# Side-chain swaps in a nanobody against a Flavobacterium DUF2383 protein

Target, a DUF2383 domain-containing protein from Flavobacterium: MNIKKSVDVLNNLIASHKDRVIAYQNAKKGFNENDLVQLFNEFEKTSNLFNEDLIFELNKINGATKENTKNHNFIDKIWGNLKMNILIKDKEEILNRLEYSEFEILKVYKNSLTNNTDFIPKKLNQILQQQQILLTNQHDKIKDLGDSMIAKSSMSF

Starting nanobody binder, numbered sequentially along its chain: QVQLQESGGGSVQAGGSLTLSCAASGYTDGIIVMGWFRQAPGKENEGVAAILARDGRTTYADSVKGRFTISRDNAKDTVYLRMNSLKPEDTAIYYCASVVRFREDGTLSQYWGQGTQVTVSS

Predicted complex (target, then binder):
């Protein structure tokens, strides 16, 4: 195990999930459909549960949190405009920004699993693989919802 | 950047058929949807048909349902609009349009062709 690389992977993913919780909390403000709000609550809960596991693994290796390091750039890309543009209540744009957030988080998992397989503990690798599978399913749901709604809206009659 | 080129317009008698084509080039991997709009003289643009790149689902304006069919090739770079049972009110400039998602920053952009004339005589 490389402790430095394991701490870096864990902190990056923990920060990504903190940002994901905020993303879905904000997205709910733009929807009144009960089933969509419940889906967003599920995804928020998923990130909180995943972070419990990741924080537990970080503590096992006596890793110090680097909480002053923000998740690199993807929150600024995704939610900066949403905050600044309170008038963007377009469900399609919110779903598109959520899809992009999901795509970016999955890249973080892919890079962590591809680039650090021999350097992180086998238990952590297994946890990340299991988390990646569920996140891929959740990404596919958001992408389908967003693409379908975008198609109707841009070709709207 | 995406470029769209329409073809297949022309003049037909009422009851006739035409097929329009739209070829996409450039960054076609980001295409979410392709479709057709039309503008008749003195009227606003209206959507005609659309096809979703993800799974091929289609949407039609009520005025063309059962008469028009949108389809795409397997490479998803060309979209067709088969127009049957044409009516004089189908006379318009038909525009191909697309919505594209860019993976670098997640932004959406709309692209339009130059249009092709369809004229249906009584």
């Amino acid at each position: 195990m490389n402790i430095k690389k394991s701490v870096d992977v864990l902190n990056n993913l923990i920060a990504s999930h903190k940002d994901r919780v905020i993303a879905y909390q904000n997205a709910k403000k733009g929807f009144n459909e009960n089933d969509l709000v419940q889906l967003f609550n599920e995804f928020e809960k998923t990130s909180n549960l995943f972070n419990e596991d990741l924080i537990f693994e970080l503590n096992k290796i006596n890793g110090a949190t680097k909480e002053n390091t923000k998740n690199h750039n993807f929150i600024d890309k995704i939610w900066g405009n949403l905050k600044m543009n309170i008038l963007i209540k377009d469900k399609e744009e919110i779903l598109n920004r959520l899809e992009y957030s999901e795509f970016e988080i999955l890249k973080v998992y892919k890079n962590s699993l591809t680039n650090n397989t021999d350097f992180i503990p086998k238990k952590l690798n297994q946890i990340l693989q299991q988390q990646q599978i569920l996140l891929t399913n959740q990404h596919d749901k958001i992408k389908d919802l967003g693409d379908s709604m975008i198609a109707k809206s841009s070709m709207s009659f | 950047q995406v470029q769209l080129q329409e073809s297949g317009g022309g003049s037909v008698q009422a009851g006739g058929s035409l097929t329009l084509s739209c070829a996409a080039s450039g960054y076609t991997d980001g295409i979410i949807v392709m479709g057709w709009f039309r503008q008749a003289p003195g009227k606003e643009n209206e959507g005609v048909a659309a096809i979703l790149a993800r799974d091929g689902r289609t949407t039609y304006a009520d005025s063309v349902k059962g008469r028009f069919t949108i389809s795409r090739d397997n490479a998803k770079d060309t979209v067709y609009l088969r127009m049957n049972s044409l009516k004089p009110e189908d006379t318009a400039i038909y525009y191909c349009a697309s919505v594209v998602r860019f993976r670098e920053d997640g932004t959406l952009s709309q692209y339009w062709g130059q249009g092709t004339q369809v004229t249906v005589s009584s």

All structures and outcomes here came from computation, not from measurement.

## 1. Q110R

The CDR3 swap Q110R came out ahead of the starting design in the prediction. Binder Gln110 had only grazed target Ser154, whereas arginine lay against that residue and hydrogen-bonded to its backbone. The longer side chain probably brought a donor within reach of the backbone carbonyl. Binder Ile32 also gained contact with target Ile150. This variant became the working design.

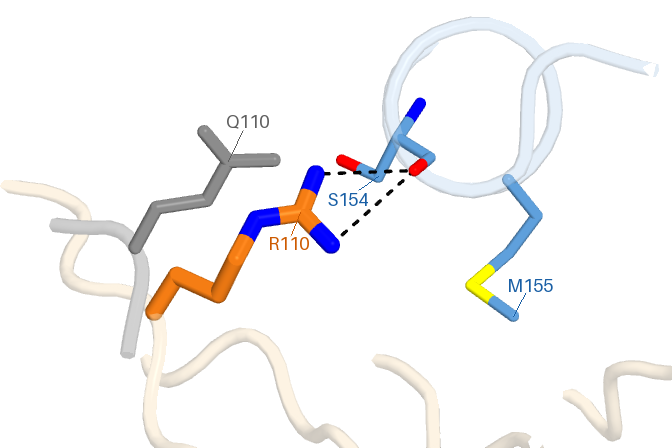
Q110R beside target Ser154 and Met155, with the old side chain in gray, the new one in orange and target residues in blue. Throughout, dashed lines are the polar contacts of just the one model drawn; the text follows the consensus of the predictions, so the two can differ.

## 2. T59N

With T59N in CDR2, predicted binding was about the same. Binder Thr59 had rested against target Phe157, and the more polar asparagine made no lasting contact. That contact with the ring apparently contributed little. The working design kept threonine.

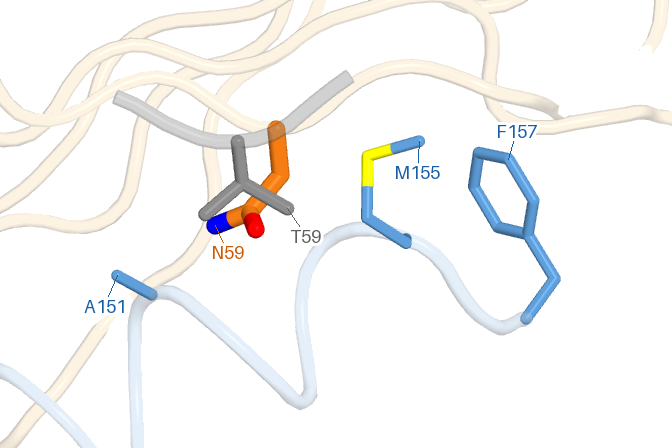
T59N with target Ala151, Met155 and Phe157.

## 3. I32D and R110N

Predicted affinity fell sharply when I32D in CDR1 was paired with R110N. Binder Ile32 had touched target Asp147 and Ile150, and binder Arg110 had bonded to target Ser154. The variant could not be placed reliably, leaving its contacts unknown. A carboxylate near Asp147 may have been repelled, and asparagine may have been too short to reach Ser154, but the effects could not be separated. Neither swap was kept.

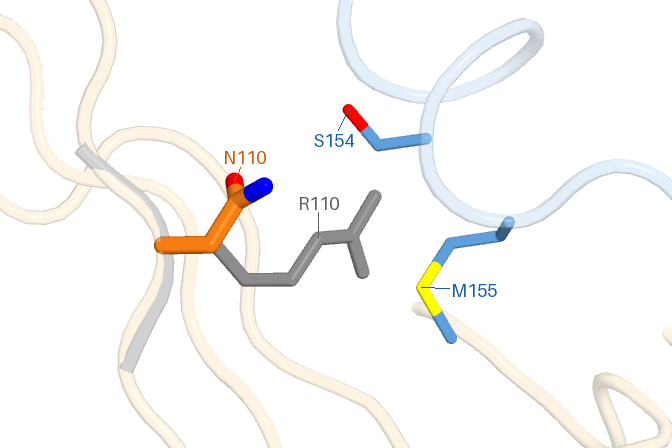
R110N near target Ser154 and Met155, with the variant overlaid on the earlier design's pose.

## 4. R110G

R110G was predicted to diminish binding. Glycine gave up the packing and hydrogen bond that binder Arg110 had made with target Ser154, and formed nothing steady in their place. This supported the idea that side-chain reach mattered here, and arginine stayed.

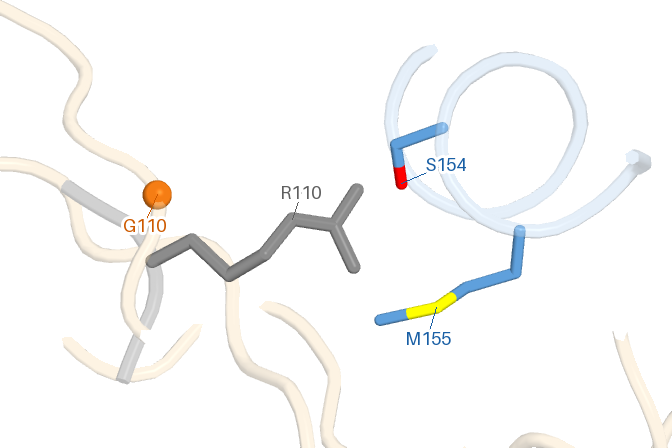
R110G with target Ser154 and Met155.

## 5. R101L

The CDR3 swap R101L came out far behind in the prediction. Binder Arg101 had formed salt bridges with target Glu99 and Asp147 and a hydrogen bond with target Asn96, despite the like charge of target Lys143 nearby. With leucine, no dependable binding arrangement emerged. A shorter, nonpolar side chain presumably could not satisfy this largely acidic patch. The swap was dropped.

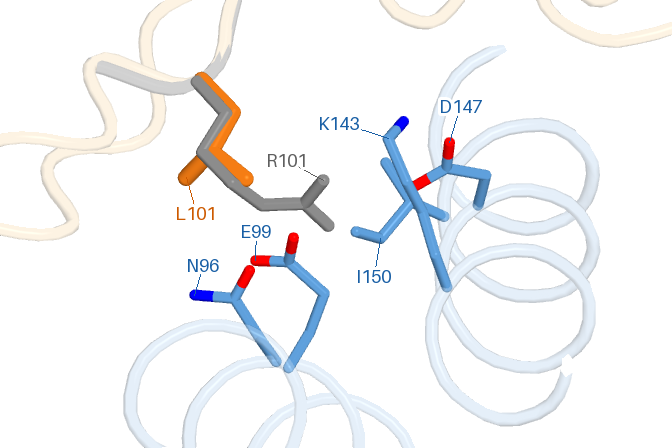
R101L overlaid on the earlier design's pose, among target Asn96, Glu99, Lys143 and Asp147.

## 6. R103A

Predicted binding was weaker with R103A in CDR3. Alanine still touched target Phe103, as binder Arg103 had, but the salt bridge to target Glu99 was gone. Losing a polar partner for Glu99 was the likely cost. The working design was unchanged.

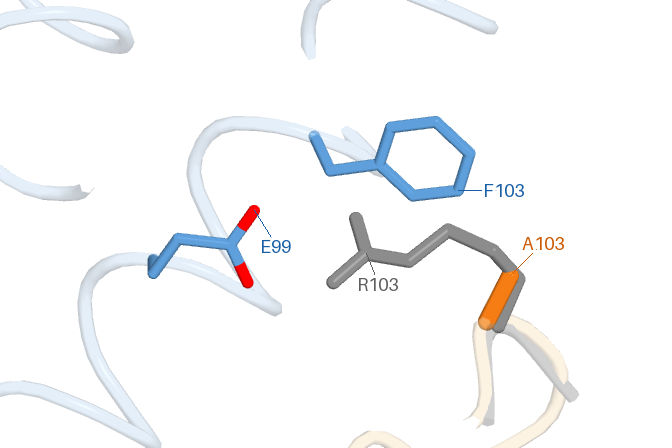
R103A beside target Glu99 and Phe103.

## 7. D105V

Predicted affinity fell with D105V in CDR3. Both the binder's aspartate and the replacement valine merely brushed target Tyr100. Elsewhere, binder Thr59 gained contact with target Met155, while binder Arg110 stopped resting against target Ser154. The contacts at the swapped position did not explain the decline, and aspartate was retained.

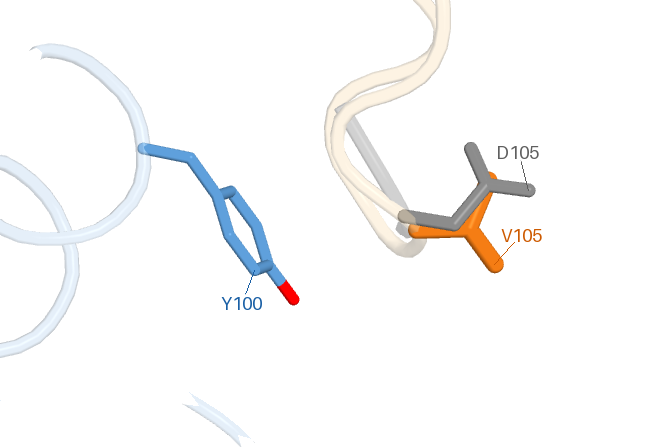
D105V near target Tyr100.

## 8. R54Y and R101T

Together, R54Y in CDR2 and R101T were predicted to diminish binding greatly. In the working design, binder Arg54 had formed a salt bridge with target Asp140, bonded to its backbone and leaned on target Asp144. Binder Arg101 had bridged target Glu99 and Asp147. The variant gave no trustworthy model of the complex. Removing positive charge opposite an acidic surface was a plausible cause, though each swap's share was unknown. Both were discarded.

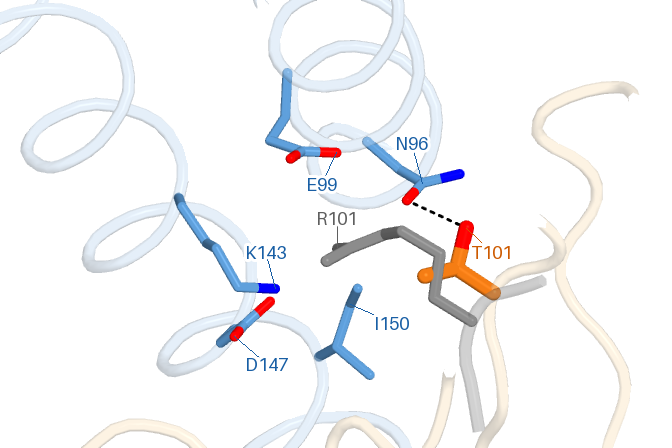
R101T among target Asn96, Glu99, Lys143 and Asp147.

## 9. A50W and R103Y

A50W in CDR2 combined with R103Y was predicted to boost binding. Binder Ala50 had reached only target Met155, while tryptophan spread across target Ala151, Met155 and Phe157. Binder Tyr103 traded the arginine's salt bridge for hydrogen bonds to target Glu99 and Lys143, and lay against target Glu99 and Phe103. Binder Arg54 and Ala97 also picked up contacts with target Lys143 and Met155, respectively.

The rings may have covered more nonpolar surface while the tyrosine hydroxyl kept Glu99 partnered, but neither swap could be credited alone. Both entered the working design.

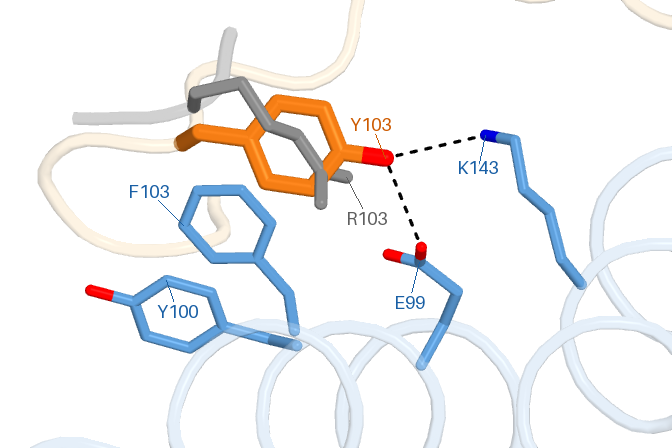
R103Y with target Glu99, Tyr100, Phe103 and Lys143.

## 10. G106Y

Predicted affinity rose with G106Y in CDR3. Binder Gly106 had offered only a backbone hydrogen bond to target Asn96. Tyrosine settled against target Lys77, Ile78, Tyr100 and Glu104, and hydrogen-bonded to that glutamate. A ring with a polar tip seemed well suited to this mixed hydrophobic and charged surface.

Neighbouring contacts changed too. Target Tyr100 gained packing from binder Arg101 and Tyr103 and a backbone hydrogen bond from binder Thr107, while losing its bond with binder Glu104. Binder Arg101 lost its salt bridge to target Glu99, and binder Tyr103 its bond to target Lys143. The gains apparently outweighed these losses, and G106Y was carried forward.

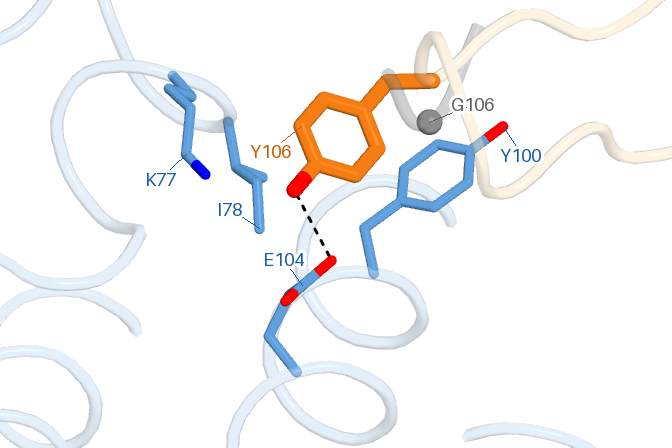
G106Y among target Lys77, Ile78, Tyr100 and Glu104.

## 11. I32N and Y103K

The variant carrying I32N and Y103K finished far behind the working design in the prediction. Binder Asn32 hydrogen-bonded to target Asp147 but lacked the isoleucine's packing against Asp147 and Ile150. Binder Lys103 held none of the tyrosine's contacts with target Glu99, Tyr100 and Phe103. The nanobody also shifted, with its Val33 and Phe37 leaving target Met155 and its Trp50 engaging target Ser154. Lost packing at either swapped position could have driven the move. Neither swap was adopted.

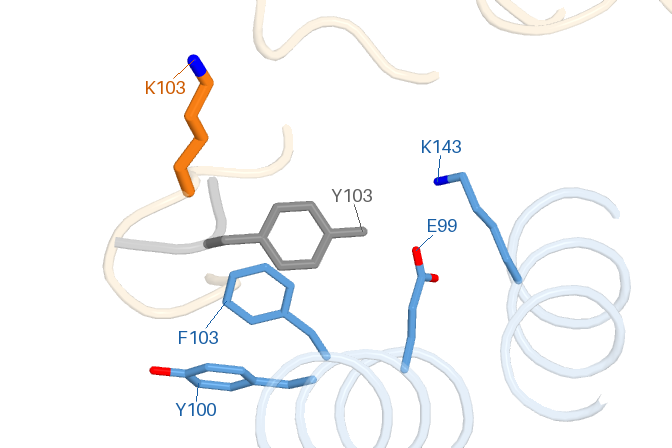
Y103K with target Glu99, Tyr100, Phe103 and Lys143.

## 12. D55R

D55R in CDR2 left predicted affinity essentially level. Binder Asp55 had sat near the like-charged target Asp144, and arginine turned that pairing into a salt bridge. However, binder Arg57 lost its own bridge to Asp144, and binder Arg54 lost its packing there and its bond to the backbone of target Asp140. The new arginine seemed to displace its neighbours without adding anything overall, and aspartate stayed.

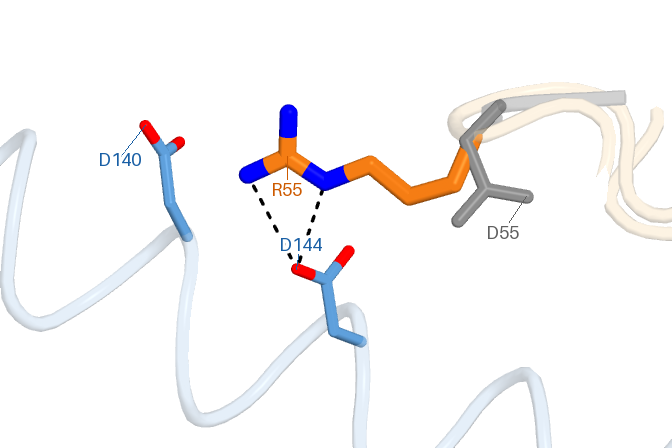
D55R beside target Asp140 and Asp144.

## 13. W50H

W50H made no appreciable difference to predicted binding. Binder Trp50, by then touching target Ala151 and Met155, gave way to a histidine that touched only Met155. Binder Leu52 also lost contact with target Asp147. A smaller ring appeared sufficient as long as Met155 remained covered. The working design kept tryptophan.

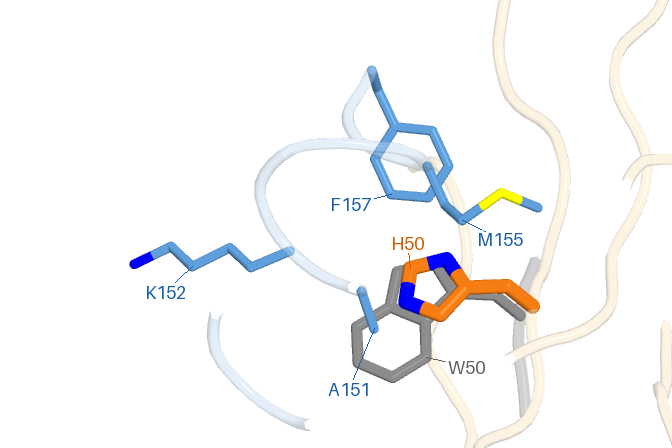
W50H with target Ala151, Lys152, Met155 and Phe157.

## 14. L108P

Predicted binding was much weaker with L108P in CDR3. Proline preserved binder Leu108's contact with target Ile150, but binder Tyr106 parted from target Lys77 and Glu104 and met target Arg97 instead. Proline restricts the backbone and lacks an amide hydrogen, so it may have reshaped the loop and misdirected the tyrosine. Leucine was retained.

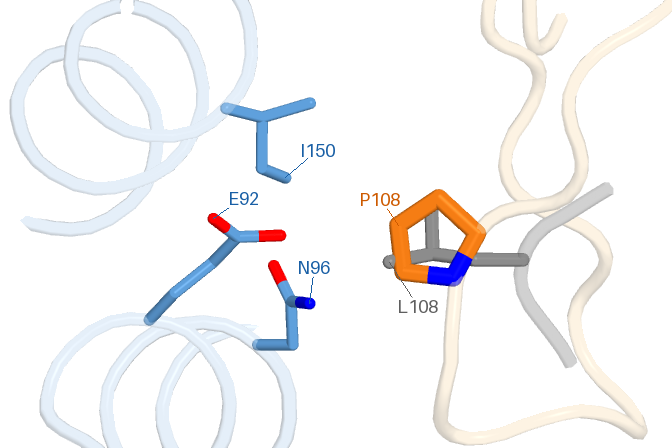
L108P near target Glu92, Asn96 and Ile150.

## 15. V33A and Y106V

V33A in CDR1 together with Y106V came out behind in the prediction. Binder Ala33 kept the contact with target Ala151 but no longer reached Met155. Binder Val106 touched target Arg97 and Tyr100, giving up target Lys77, Ile78 and Glu104. Target Tyr100 also lost its contacts with binder Arg101 and Thr107. New contacts, including a backbone hydrogen bond from binder Glu104 to target Lys77, evidently did not compensate. Either shortened side chain could have been responsible, and both swaps were dropped.

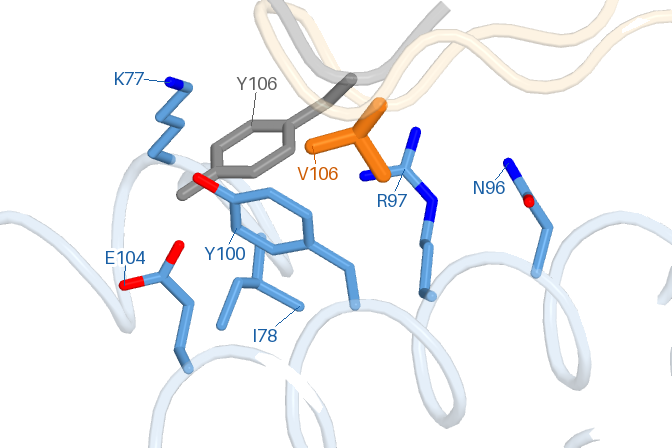
Y106V among target Lys77, Ile78, Arg97, Tyr100 and Glu104.

## 16. Y106D

With Y106D, predicted affinity fell steeply. Of the tyrosine's partners, binder Asp106 retained only target Tyr100. Binder Arg101 regained its salt bridge to target Glu99, but binder Arg57 let go of target Asp144 and Ser148, and binder Arg54 lost its bond to the backbone of target Asp140. Loss of the ring probably hurt, perhaps compounded by a negative charge near target Glu104. Tyrosine stayed.

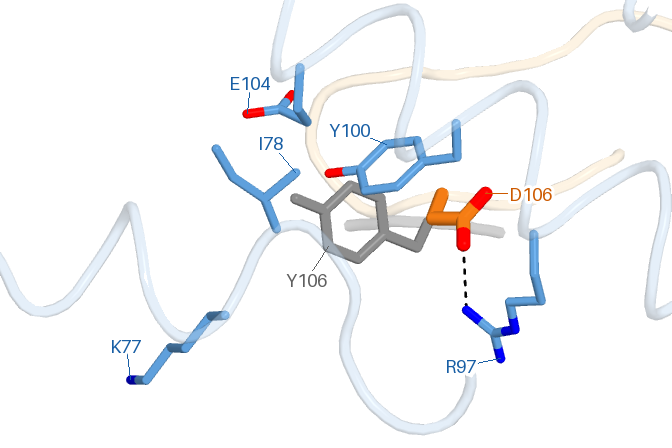
Y106D with target Lys77, Ile78, Arg97, Tyr100 and Glu104.

## 17. R57Y

The CDR2 swap R57Y came out roughly even in the prediction. Binder Arg57 had made a salt bridge to target Asp144 and a hydrogen bond to target Ser148, whereas tyrosine found no stable partner. Binder Arg54 also lost its bond to the backbone of target Asp140. These polar contacts appeared dispensable, possibly because water could replace them. The swap was not carried forward.

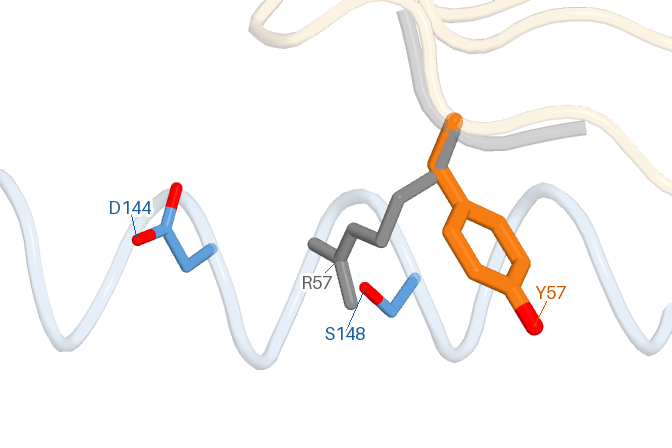
R57Y beside target Asp144 and Ser148.

## 18. A97Y and R101M

Predicted binding was far weaker with the CDR3 pair A97Y and R101M. Binder Tyr97 touched target Ser154, where alanine had touched Met155. Binder Met101 rested against target Asn96 without the arginine's hydrogen bond to it or salt bridge to target Asp147. Binder Val33 also lost target Met155, and binder Tyr103 lost target Glu99, although new contacts included a salt bridge from binder Arg110 to target Glu92. The result fitted the earlier replacements of Arg101, but the bulkier residue 97 may have contributed. Neither swap was kept.

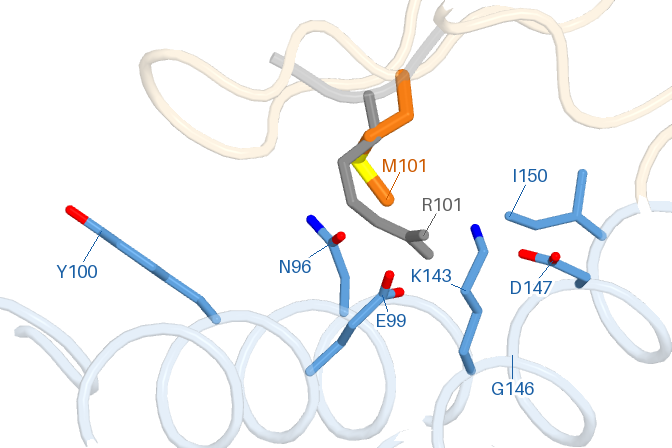
R101M among target Asn96, Glu99, Tyr100, Lys143 and Asp147.

## The final design and what the predictions favored

The best design was variant 10, carrying A50W, R103Y, G106Y and Q110R. It came out far ahead of the starting nanobody in the prediction, with a confidently modelled interface.

Final sequence: QVQLQESGGGSVQAGGSLTLSCAASGYTDGIIVMGWFRQAPGKENEGVAWILARDGRTTYADSVKGRFTISRDNAKDTVYLRMNSLKPEDTAIYYCASVVRFYEDYTLSRYWGQGTQVTVSS

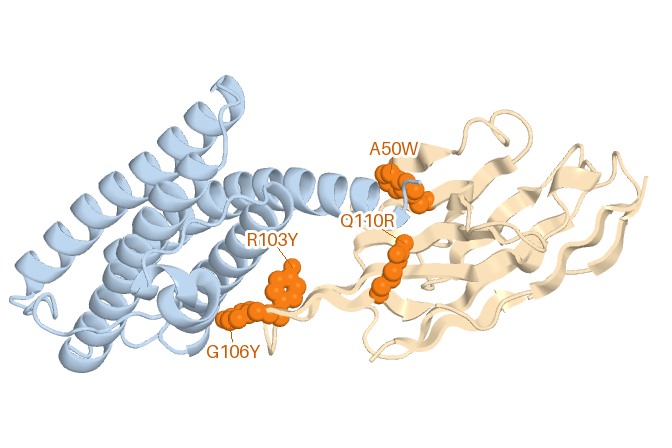
The whole final complex, with the target in pale blue, the binder in pale orange and side chains that differ from the start as orange spheres.

The predictions favored an interface carried largely by CDR3. Binder position 101 called for arginine, facing target Asn96 and Asp147, and every variant without it fared far worse. Position 106 favored tyrosine, with its ring against target Lys77, Ile78 and Tyr100 and a hydrogen bond to target Glu104. Position 103 did best with a side chain that both bonded to target Glu99 and touched target Phe103. Position 110 favored arginine, long enough to reach the backbone of target Ser154.

Around these, the favored design kept hydrophobic binder residues at 32, 33, 37, 50 and 108 over target Ile150, Ala151 and Met155, though their individual contributions were mostly not isolated. CDR2 was more forgiving, with single swaps at 50, 55, 57 and 59 leaving predicted binding about level even when salt bridges changed. The predictions argued against proline at binder position 108, aspartate at 106, valine at 105, and stripping the side chain at 103 or 110. Polar residues at 32 and alanine at 33 also warranted caution, although they were tried only alongside other swaps.